Substitutions in an antibody Fv directed at Spongiibacter TusC/DsrF

Target, the sulfur relay protein TusC/DsrF from Spongiibacter (possibly a single domain of it): MKFLYIFSQPPYSSPIAKAALDMALASAAFDQDVSLAFVGEGLLQLIQHQQPSGPHKKSQLGAINALPLYDISQVYYLQKDLAQLGLHADTLVKHASGLDQAGLQRLIAQSERVQSF

Starting Fv: VH: EVQLQESGPSLVKPSQTLSLTCSVTGDSDGTYGESWIRKFPGNKLEYMGYILLFGGTAYHPSLKSRISITRDTSKNQHYLQLSSVTTEDTATYYCANLADFYWGEGTLVTVSA VL: DIVLTQSPATLSVTPGDSVSLSCRASQSKNNFLHWYQQKSHESPRLLIKYTNDSVSGIPSRFSGSGSGTDFTLSINSVETEDFGMYFCQQLGAKHITFGGGTKLEIK

This is the structural model for those sequences.
Amino acid sequence: MKFLYIFSQPPYSSPIAKAALDMALASAAFDQDVSLAFVGEGLLQLIQHQQPSGPHKKSQLGAINALPLYDISQVYYLQKDLAQLGLHADTLVKHASGLDQAGLQRLIAQSERVQSF
Amino acid sequence: EVQLQESGPSLVKPSQTLSLTCSVTGDSDGTYGESWIRKFPGNKLEYMGYILLFGGTAYHPSLKSRISITRDTSKNQHYLQLSSVTTEDTATYYCANLADFYWGEGTLVTVSA
Amino acid sequence: DIVLTQSPATLSVTPGDSVSLSCRASQSKNNFLHWYQQKSHESPRLLIKYTNDSVSGIPSRFSGSGSGTDFTLSINSVETEDFGMYFCQQLGAKHITFGGGTKLEIK
């Protein structure tokens, strides 16, 4: 089954971001075809050198870094939101790829289950 | 500030089961992909296997018949069992989180009569 | 299964030399190759992640490059504390593997 998880929350705003990522990891652990897309402030979850001061920052980055171990290779961020946040792609984890708006629309259309967080 | 610590016997007799514990302290980053690796006296590293947050495991094919990795999330511990050991299993054993790149200090286990 | 072949097996150098260590994968389609240093009686230390990403606390004389199946760790101006074993590690297939290692030693 083809799942798409869309993340819009920063890594330290609430436990919802971590819970959503755990759901994605669980889906992949049960051999589902999982894609992740990070939009808006959700892109902040992908920053390589997150500061450890937030109560959930280290556990969220740990889950992001574990994505390749869970065989999740389809990890995307929306390119326009990277620019709007004033970030360069090289500040993000290497296993994430840029997607334009049309690419995100196609990913949504191709997915059998779509959940936003 | 995450620390991984291996514990268990340093000497095991042939044909017995080697049992090790990895304890994780500090921040909880070590819960997403716990691994066991060993280093042989020839300075060769062998990835043995991992256990995922949800209990899924994967083992190196050469060890699959003899290895078991389990976890107790309430204690922040995970465990290695390697059955039917021989002297060729003499190695320094590490627990590690290969997602966040934390390694334990390692523990030498000698298999000898 | 993916086999990582490191060469040379041993590299003898004088401090101040610049060197390159090779890691060749039997197959690979991504940049999920990591480099570790291991000195005697120490745990492995991550030097380079994802082929060419720097790691906090690692001297800038260490750099990584490569793609596909051919990957290189470069050490610019080797220092005496750099002696030890160097391992590459592949992550991105279902089976994680380590290369056989390169021993860096003083000439």
């Amino acid at each position: 089954m083809k799942f798409l998880y869309i993340f819009s929350q920063p890594p330290y705003s609430s436990p919802i971001a971590k819970a959503a990522l755990d759901m994605a990891l669980a889906s992949a652990a049960f051999d589902q075809d999982v894609s992740l897309a990070f939009v808006g402030e959700g892109l902040l979850q992908l920053i390589q050198h997150q500061q450890p001061s937030g109560p959930h920052k280290k556990s969220q980055l740990g889950a992001i870094n574990a994505l390749p171990l869970y065989d999740i290779s389809q990890v995307y961020y929306l390119q326009k939101d990277l620019a709007q946040l004033g970030l360069h792609a090289d500040t993000l984890v290497k296993h994430a790829s840029g997607l334009d708006q049309a690419g995100l629309q196609r990913l949504i259309a191709q997915s059998e289950r779509v959940q936003s967080f | 500030e995450v620390q991984l610590q291996e514990s268990g016997p340093s000497l095991v007799k042939p044909s017995q089961t080697l049992s090790l514990t990895c304890s994780v302290t500090g921040d909880s980053d070590g819960t997403y992909g716990e691994s066991w690796i060993r280093k042989f006296p020839g300075n060769k590293l062998e990835y043995m296997g991992y256990i995922l947050l949800f209990g899924g495991t994967a083992y190196h094919p050469s060890l699959k018949s003899r290895i078991s990795i389990t976890r107790d999330t309430s204690k922040n511990q995970h465990y290695l069992q390697l059955s039917s050991v021989t002297t060729e299993d003499t190695a320094t054993y590490y627990c590690a989180n290969l997602a966040d790149f934390y390694w334990g200090e390692g523990t030498l286990v000698t298999v000898s009569a | 299964d993916i086999v990582l072949t490191q060469s040379p097996a041993t590299l003898s150098v004088t401090p101040g030399d610049s060197v390159s260590l090779s890691c060749r994968a039997s197959q690979s389609k991504n940049n999920f190759l990591h480099w570790y240093q291991q000195k005697s009686h120490e745990s492995p230390r991550l030097l380079i992640k994802y082929t060419n990403d720097s790691v906090s606390g690692i001297p800038s004389r260490f750099s990584g490059s490569g793609s596909g199946t051919d990957f290189t760790l470069s050490i610019n101006s080797v220092e005496t504390e750099d002696f030890g074993m160097y391992f590459c590690q592949q992550l991105g297939a279902k089976h994680i593997t380590f290369g056989g290692g390169t021993k860096l030693e003083i000439k």

Binder residues are marked HC (heavy chain) or LC (light chain), and unmarked residues belong to the target. Numbering is sequential along each chain. All structures and all effects on binding are computed, not measured.

The site is largely helical, with nonpolar surface at Leu25, Ala26, Ala63, Ala66, Pro68, Leu69 and Tyr70. In the starting model, HC Tyr32 hydrogen-bonds to Lys18 and Asp22, CDR-H2 covers Leu25, Leu69 and Tyr70, and LC Leu91 rests on Pro68 and Leu69. Salt bridges join HC Asp27 to Lys58 and LC Asp53 to Lys94. Each mutant is built from and compared with the reference, the best design so far.

(1) HC Y32F + LC I96A presumably makes the Fv a far poorer binder than the starting design. Phenylalanine keeps the ring that lies against Leu25, Gly62 and Ala63, but lacks the hydroxyl needed to bond with Lys18 and Asp22. LC Ile96 only grazes Leu69. The mutant cannot be placed reliably on the target; the missing hydroxyl is a plausible cause, but the substitutions are not separated.

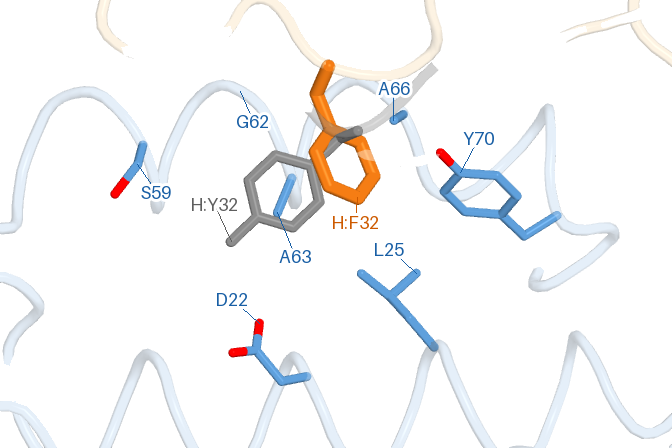
HC Y32F, with the old side chain gray, the new one orange, and target residues including Asp22, Leu25 and Tyr70 blue. The close-ups each come from a single predicted structure, whose polar contacts are dashed; the discussion ignores those that don't recur across predictions.

(2) With HC L52G + HC L53Y present, the hold on the target is predicted to loosen greatly. In the reference, HC Leu52 lies against Leu69 and Tyr70, while HC Leu53 makes a backbone hydrogen bond to Tyr70. Glycine removes a nonpolar side chain and tyrosine adds bulk next door. No dependable binding geometry emerges to show which matters.

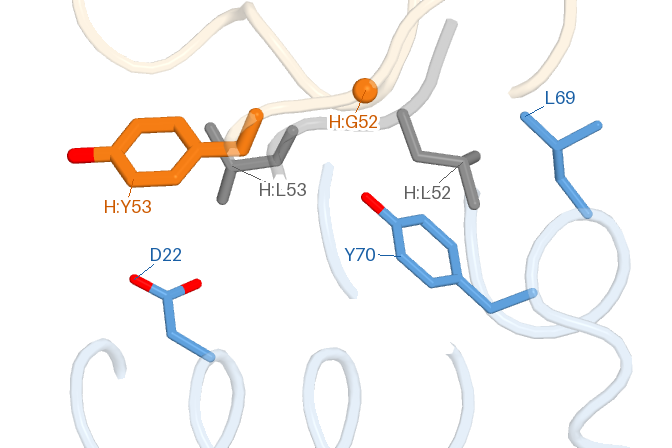
HC L52G + HC L53Y laid onto the earlier pose, beside Asp22, Leu69 and Tyr70.

(3) LC A93R + LC K94R improves predicted affinity, and the mutant becomes the reference. LC Lys94 only brushes Asp31 and Asp71, whereas LC Arg94 forms a salt bridge with Asp31, leans on Ala29 and hydrogen-bonds to the backbone of Ala28 and Ala29. Its broad guanidinium group can serve several acceptors at once. LC Arg93 adds marginal contact with both aspartates, so either substitution may contribute. HC Tyr32 gains Ala66 but loses its backbone bond to Tyr70.

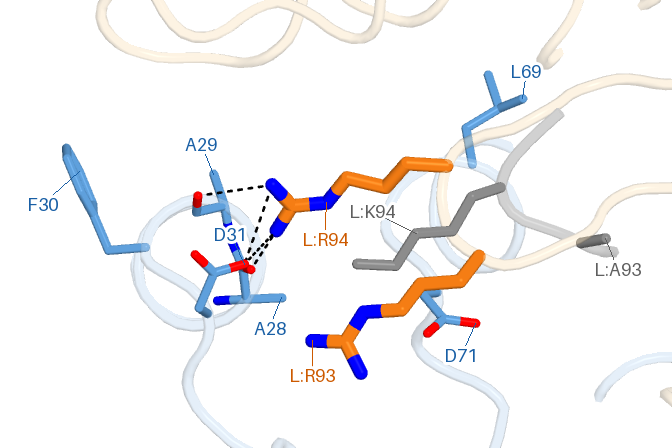
LC A93R + LC K94R near Ala28, Ala29, Asp31 and Asp71.

(4) In modelled binding, HC Y32T + LC R94N is far inferior to the reference. Threonine keeps only the Gly62 contact of the tyrosine and is apparently too short to reach Lys18 and Asp22. Asparagine retains none of the arginine's contacts, although LC Arg93 picks up the Ala28 backbone. Both losses may count.

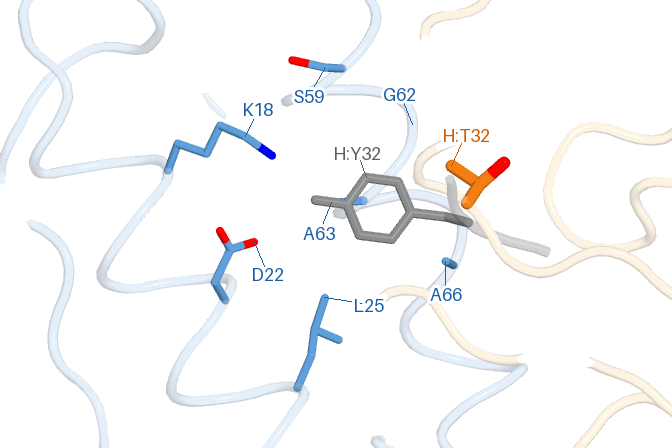
HC Y32T among Lys18, Asp22, Leu25 and Gly62.

(5) With HC Y32M alone, the grip on the target is expected to slacken sharply, and the model finds no trustworthy complex. Methionine is nonpolar but flexible, offering neither a flat ring for Gly62, Ala63 and Ala66 nor a hydroxyl for Lys18 and Asp22. Hydrophobicity alone seems insufficient here.

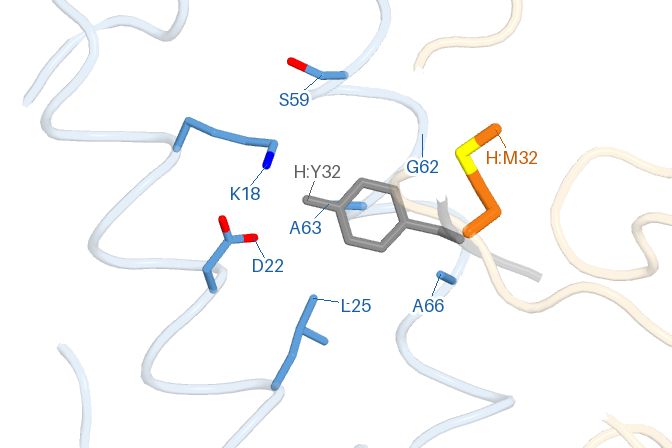
HC Y32M with Lys18, Asp22, Ala63 and Ala66.

(6) HC L52G by itself greatly weakens predicted affinity. The leucine sits against Tyr70 in the reference, and without it the position of the Fv is uncertain. Lost nonpolar contact and a more flexible loop are both plausible causes. This substitution could account for the result of mutant 2 unaided.

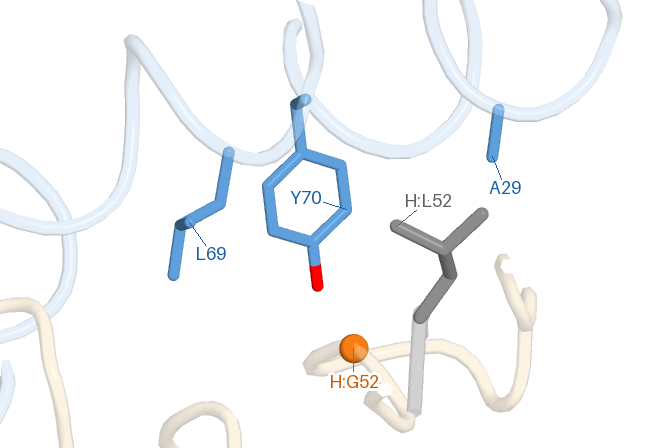
HC L52G beside Ala29, Leu69 and Tyr70.

(7) HC D27E + LC Y50S presumably yields a weaker binder than the reference. HC Asp27 has only a glancing contact with Lys58, and glutamate keeps no steady one. LC Tyr50 lies against Pro68 and Lys94, which the small serine no longer engages. The Fv shifts, and LC Arg94 stops leaning on Ala29. Losing the ring seems the larger change, though it is not tested alone.

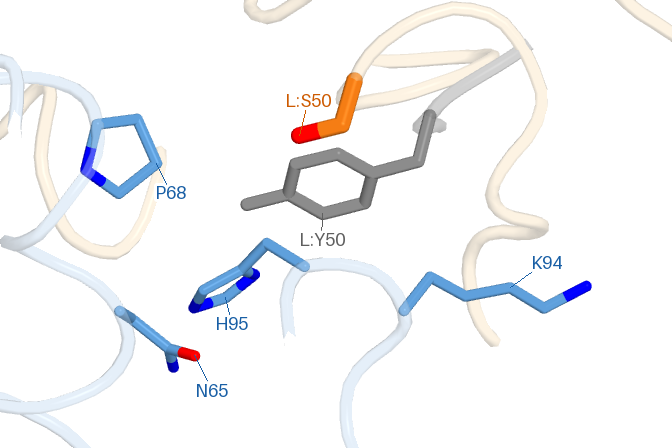
LC Y50S near Asn65, Pro68, Lys94 and His95.

(8) When HC Y32K is present, the computed hold loosens drastically, with no credible bound arrangement. Lysine could in principle pair with Asp22, but it would bring positive charge near Lys18 and take the ring away from Leu25 and Ala63. The pocket appears to favor tyrosine's combination of ring and hydroxyl.

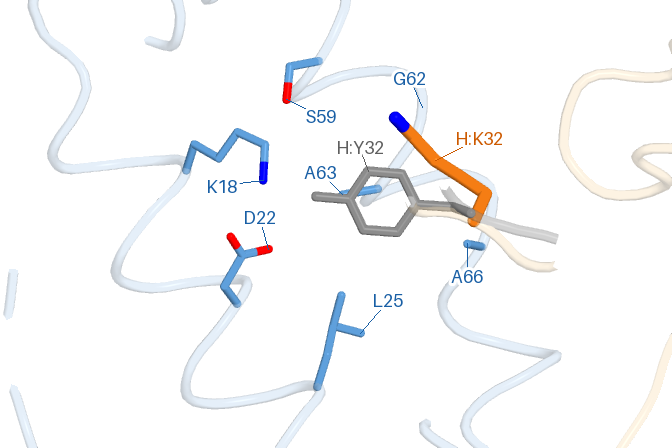
HC Y32K among Lys18, Asp22, Leu25 and Ala63.

(9) LC G92T raises predicted affinity and is carried forward. The glycine skims Asp71, while threonine makes no lasting target contact. Elsewhere, HC Leu53 settles against Tyr70 and LC Arg94 lets go of Ala29. These contacts do not clearly explain the gain; a branched residue may restrict CDR-L3 to a useful shape.

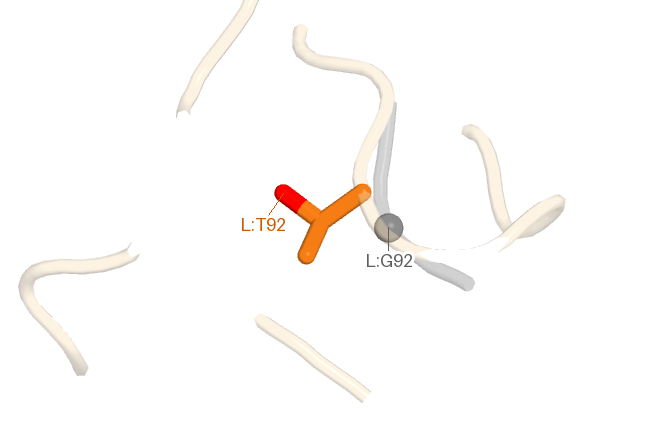
LC G92T, with no target residue close enough to be drawn.

(10) For binding the target, HC L53Y + LC F32E is predicted to be superior to the reference, and replaces it. HC Tyr53 keeps the backbone bond to Tyr70 but trades side-chain contact with Leu25 and Tyr70 for Lys58, whose long chain suits an aromatic face. HC Asp27 leaves Lys58, while HC Tyr32 regains its backbone bond to Tyr70, HC Leu52 reaches Leu69 and HC Phe54 reaches Asp22. LC Glu32 keeps Pro68 and gives up His95. The credit belongs to the pair.

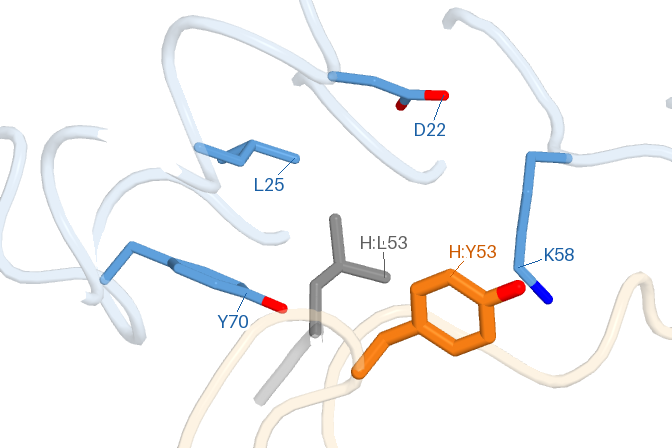
HC L53Y with Asp22, Leu25, Lys58 and Tyr70.

(11) With LC N31A + LC L91Y in place, the hold is expected to become much looser. Alanine cannot make the hydrogen bond from LC Asn31 to the Lys94 backbone, while tyrosine meets Pro68 and Leu69 as leucine does. HC Ala99 loses Leu69 and LC Tyr50 loses His95. A salt bridge gained between LC Asp53 and Lys94 evidently does not compensate.

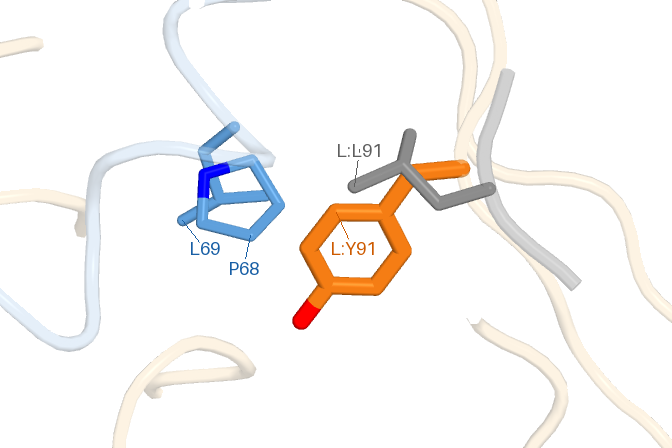
LC L91Y beside Pro68 and Leu69.

(12) HC A99V sharply lowers computed affinity. Valine touches the same Asn65, Ala66 and Leu69 as alanine, but hydrogen bonds vanish from HC Tyr50 to the Leu69 backbone and from LC Asn31 to the Lys94 backbone. LC Tyr50 also leaves His95. The extra methyl groups probably act as a wedge against the helix, disturbing contacts on both chains.

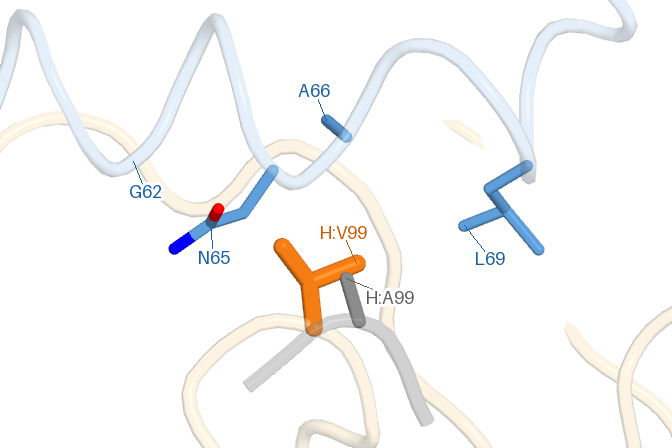
HC A99V near Gly62, Asn65, Ala66 and Leu69.

(13) HC E34W + HC L52G presumably binds far less well than the reference. Neither glutamate nor tryptophan at HC position 34 steadily touches the target. Glycine reduces the leucine's cover of Leu69 and Tyr70 to a faint contact with Tyr70, and HC Ala99 loses Ala66. Although HC Asp27 gains bonds to Lys58, the result agrees with mutant 6; the tryptophan's share is unknown.

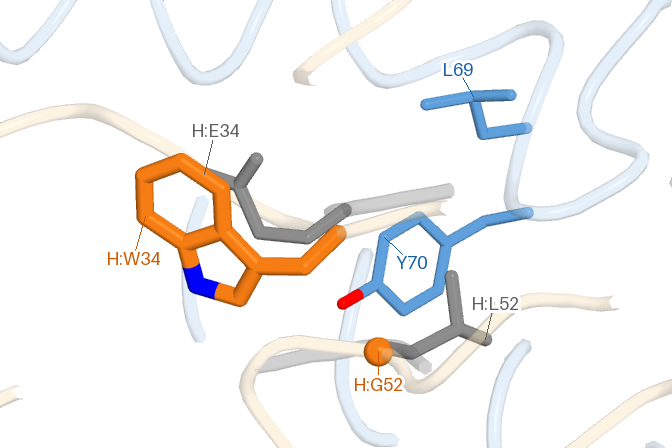
HC E34W + HC L52G with Leu69 and Tyr70.

(14) Given HC G56F + HC A99V, the modelled grip weakens greatly. Phenylalanine reaches Ala29 and Phe30 from a previously unengaged position, and valine keeps the alanine's partners. However, HC Tyr32 loses its hydrogen bonds to Asp22 and Tyr70 and its contact with Leu25. Because HC A99V is damaging alone, the value of the phenylalanine remains open.

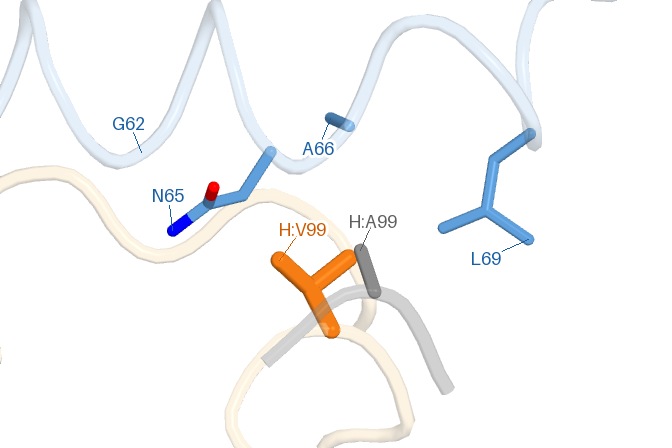
HC A99V beside Gly62, Asn65, Ala66 and Leu69.

(15) HC G33D + LC L91Y greatly reduces predicted affinity. Where glycine scarcely meets Leu69, aspartate presses a charged side chain against it, probably an unfavorable match. The tyrosine again occupies Pro68 and Leu69, while HC Tyr50 loses its bond to the Leu69 backbone, HC Ala99 loses Leu69 and LC Glu32 loses Pro68. Both larger residues may crowd this patch.

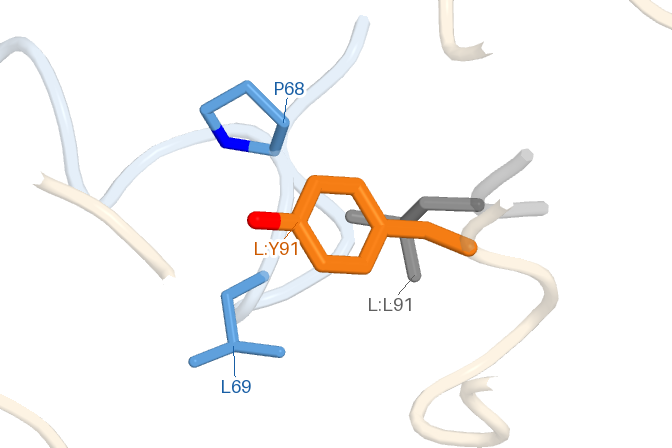
LC L91Y near Pro68 and Leu69.

(16) As a binder, HC F54L + HC A99V is expected to fall far below the reference. HC Phe54 spans Asp22, Leu25, Ala26 and Tyr70, a surface that leucine may cover less fully. No reliable complex is available to check this, and the valine could explain the decline by itself.

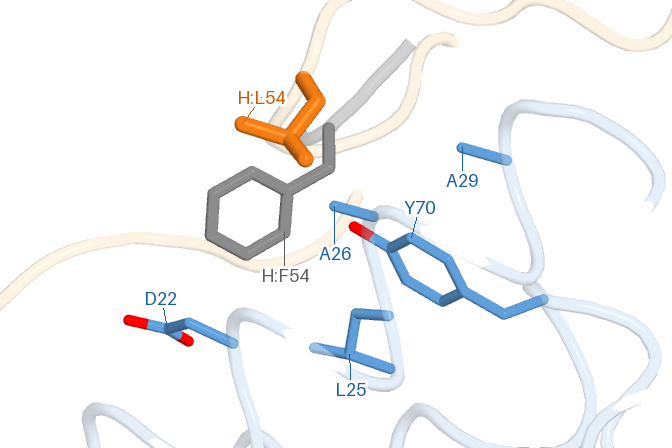
HC F54L among Asp22, Leu25, Ala26 and Tyr70.

(17) With LC L91Y as the only substitution, the predicted hold loosens greatly. Contact with Pro68 and Leu69 persists, but LC Asn31 loses its bond to the Lys94 backbone, LC Glu32 loses Pro68 and LC Tyr50 loses His95. The longer, rigid side chain likely holds its neighbors off the target, which could also explain mutants 11 and 15.

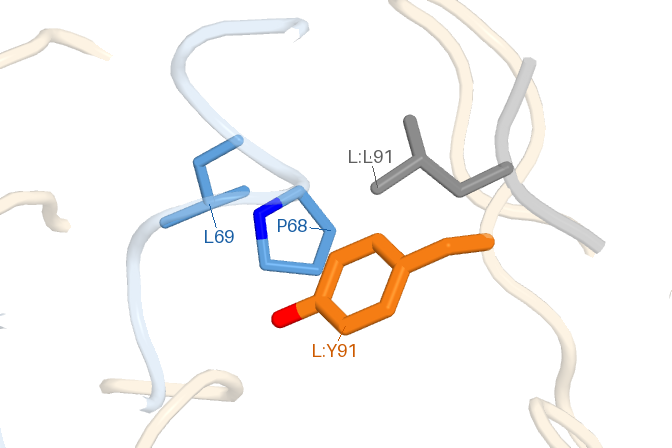
LC L91Y with Pro68 and Leu69.

The best design is mutant 10, carrying HC L53Y + LC F32E + LC G92T + LC A93R + LC K94R. It is predicted to bind far better than the starting Fv, and its interface is modelled with confidence.

Final Fv: VH: EVQLQESGPSLVKPSQTLSLTCSVTGDSDGTYGESWIRKFPGNKLEYMGYILYFGGTAYHPSLKSRISITRDTSKNQHYLQLSSVTTEDTATYYCANLADFYWGEGTLVTVSA VL: DIVLTQSPATLSVTPGDSVSLSCRASQSKNNELHWYQQKSHESPRLLIKYTNDSVSGIPSRFSGSGSGTDFTLSINSVETEDFGMYFCQQLTRRHITFGGGTKLEIK

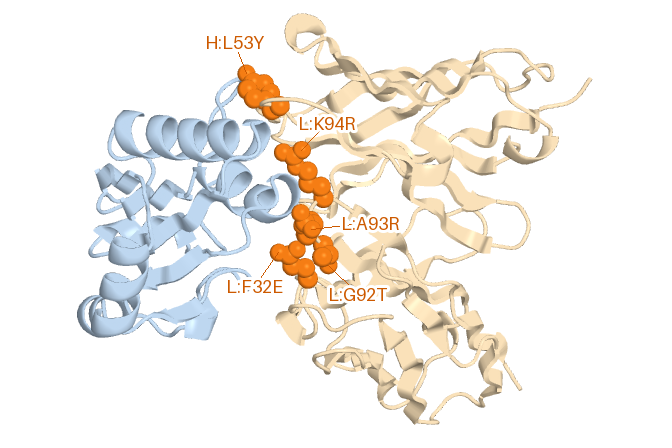
The final complex, with the target pale blue, the binder pale orange and side chains that differ from the start as orange spheres.

The predictions favor a binder built around tyrosine at HC position 32, with its ring on Leu25, Gly62, Ala63 and Ala66 and its hydroxyl at Lys18 and Asp22. Leu69 and Tyr70 call for nonpolar cover from HC Leu52, supported by backbone hydrogen bonds to Tyr70. HC Tyr50 and HC Phe54 add aromatic contact, although neither is tested alone. From Asn65 to Leu69, fit appears to matter more than size, favoring a small alanine at HC position 99 and an aliphatic leucine at LC position 91.

The predicted gains lie around this core: arginines at LC positions 93 and 94 together, near Asp31, Asp71 and the Ala28 backbone; threonine at LC position 92; and HC Tyr53 against Lys58, paired with LC Glu32. The predictions disfavor replacing HC Tyr32, cutting HC Leu52 back to glycine, and enlarging HC Ala99 or LC Leu91, where a bulkier residue can keep its own contacts while costing the binder others.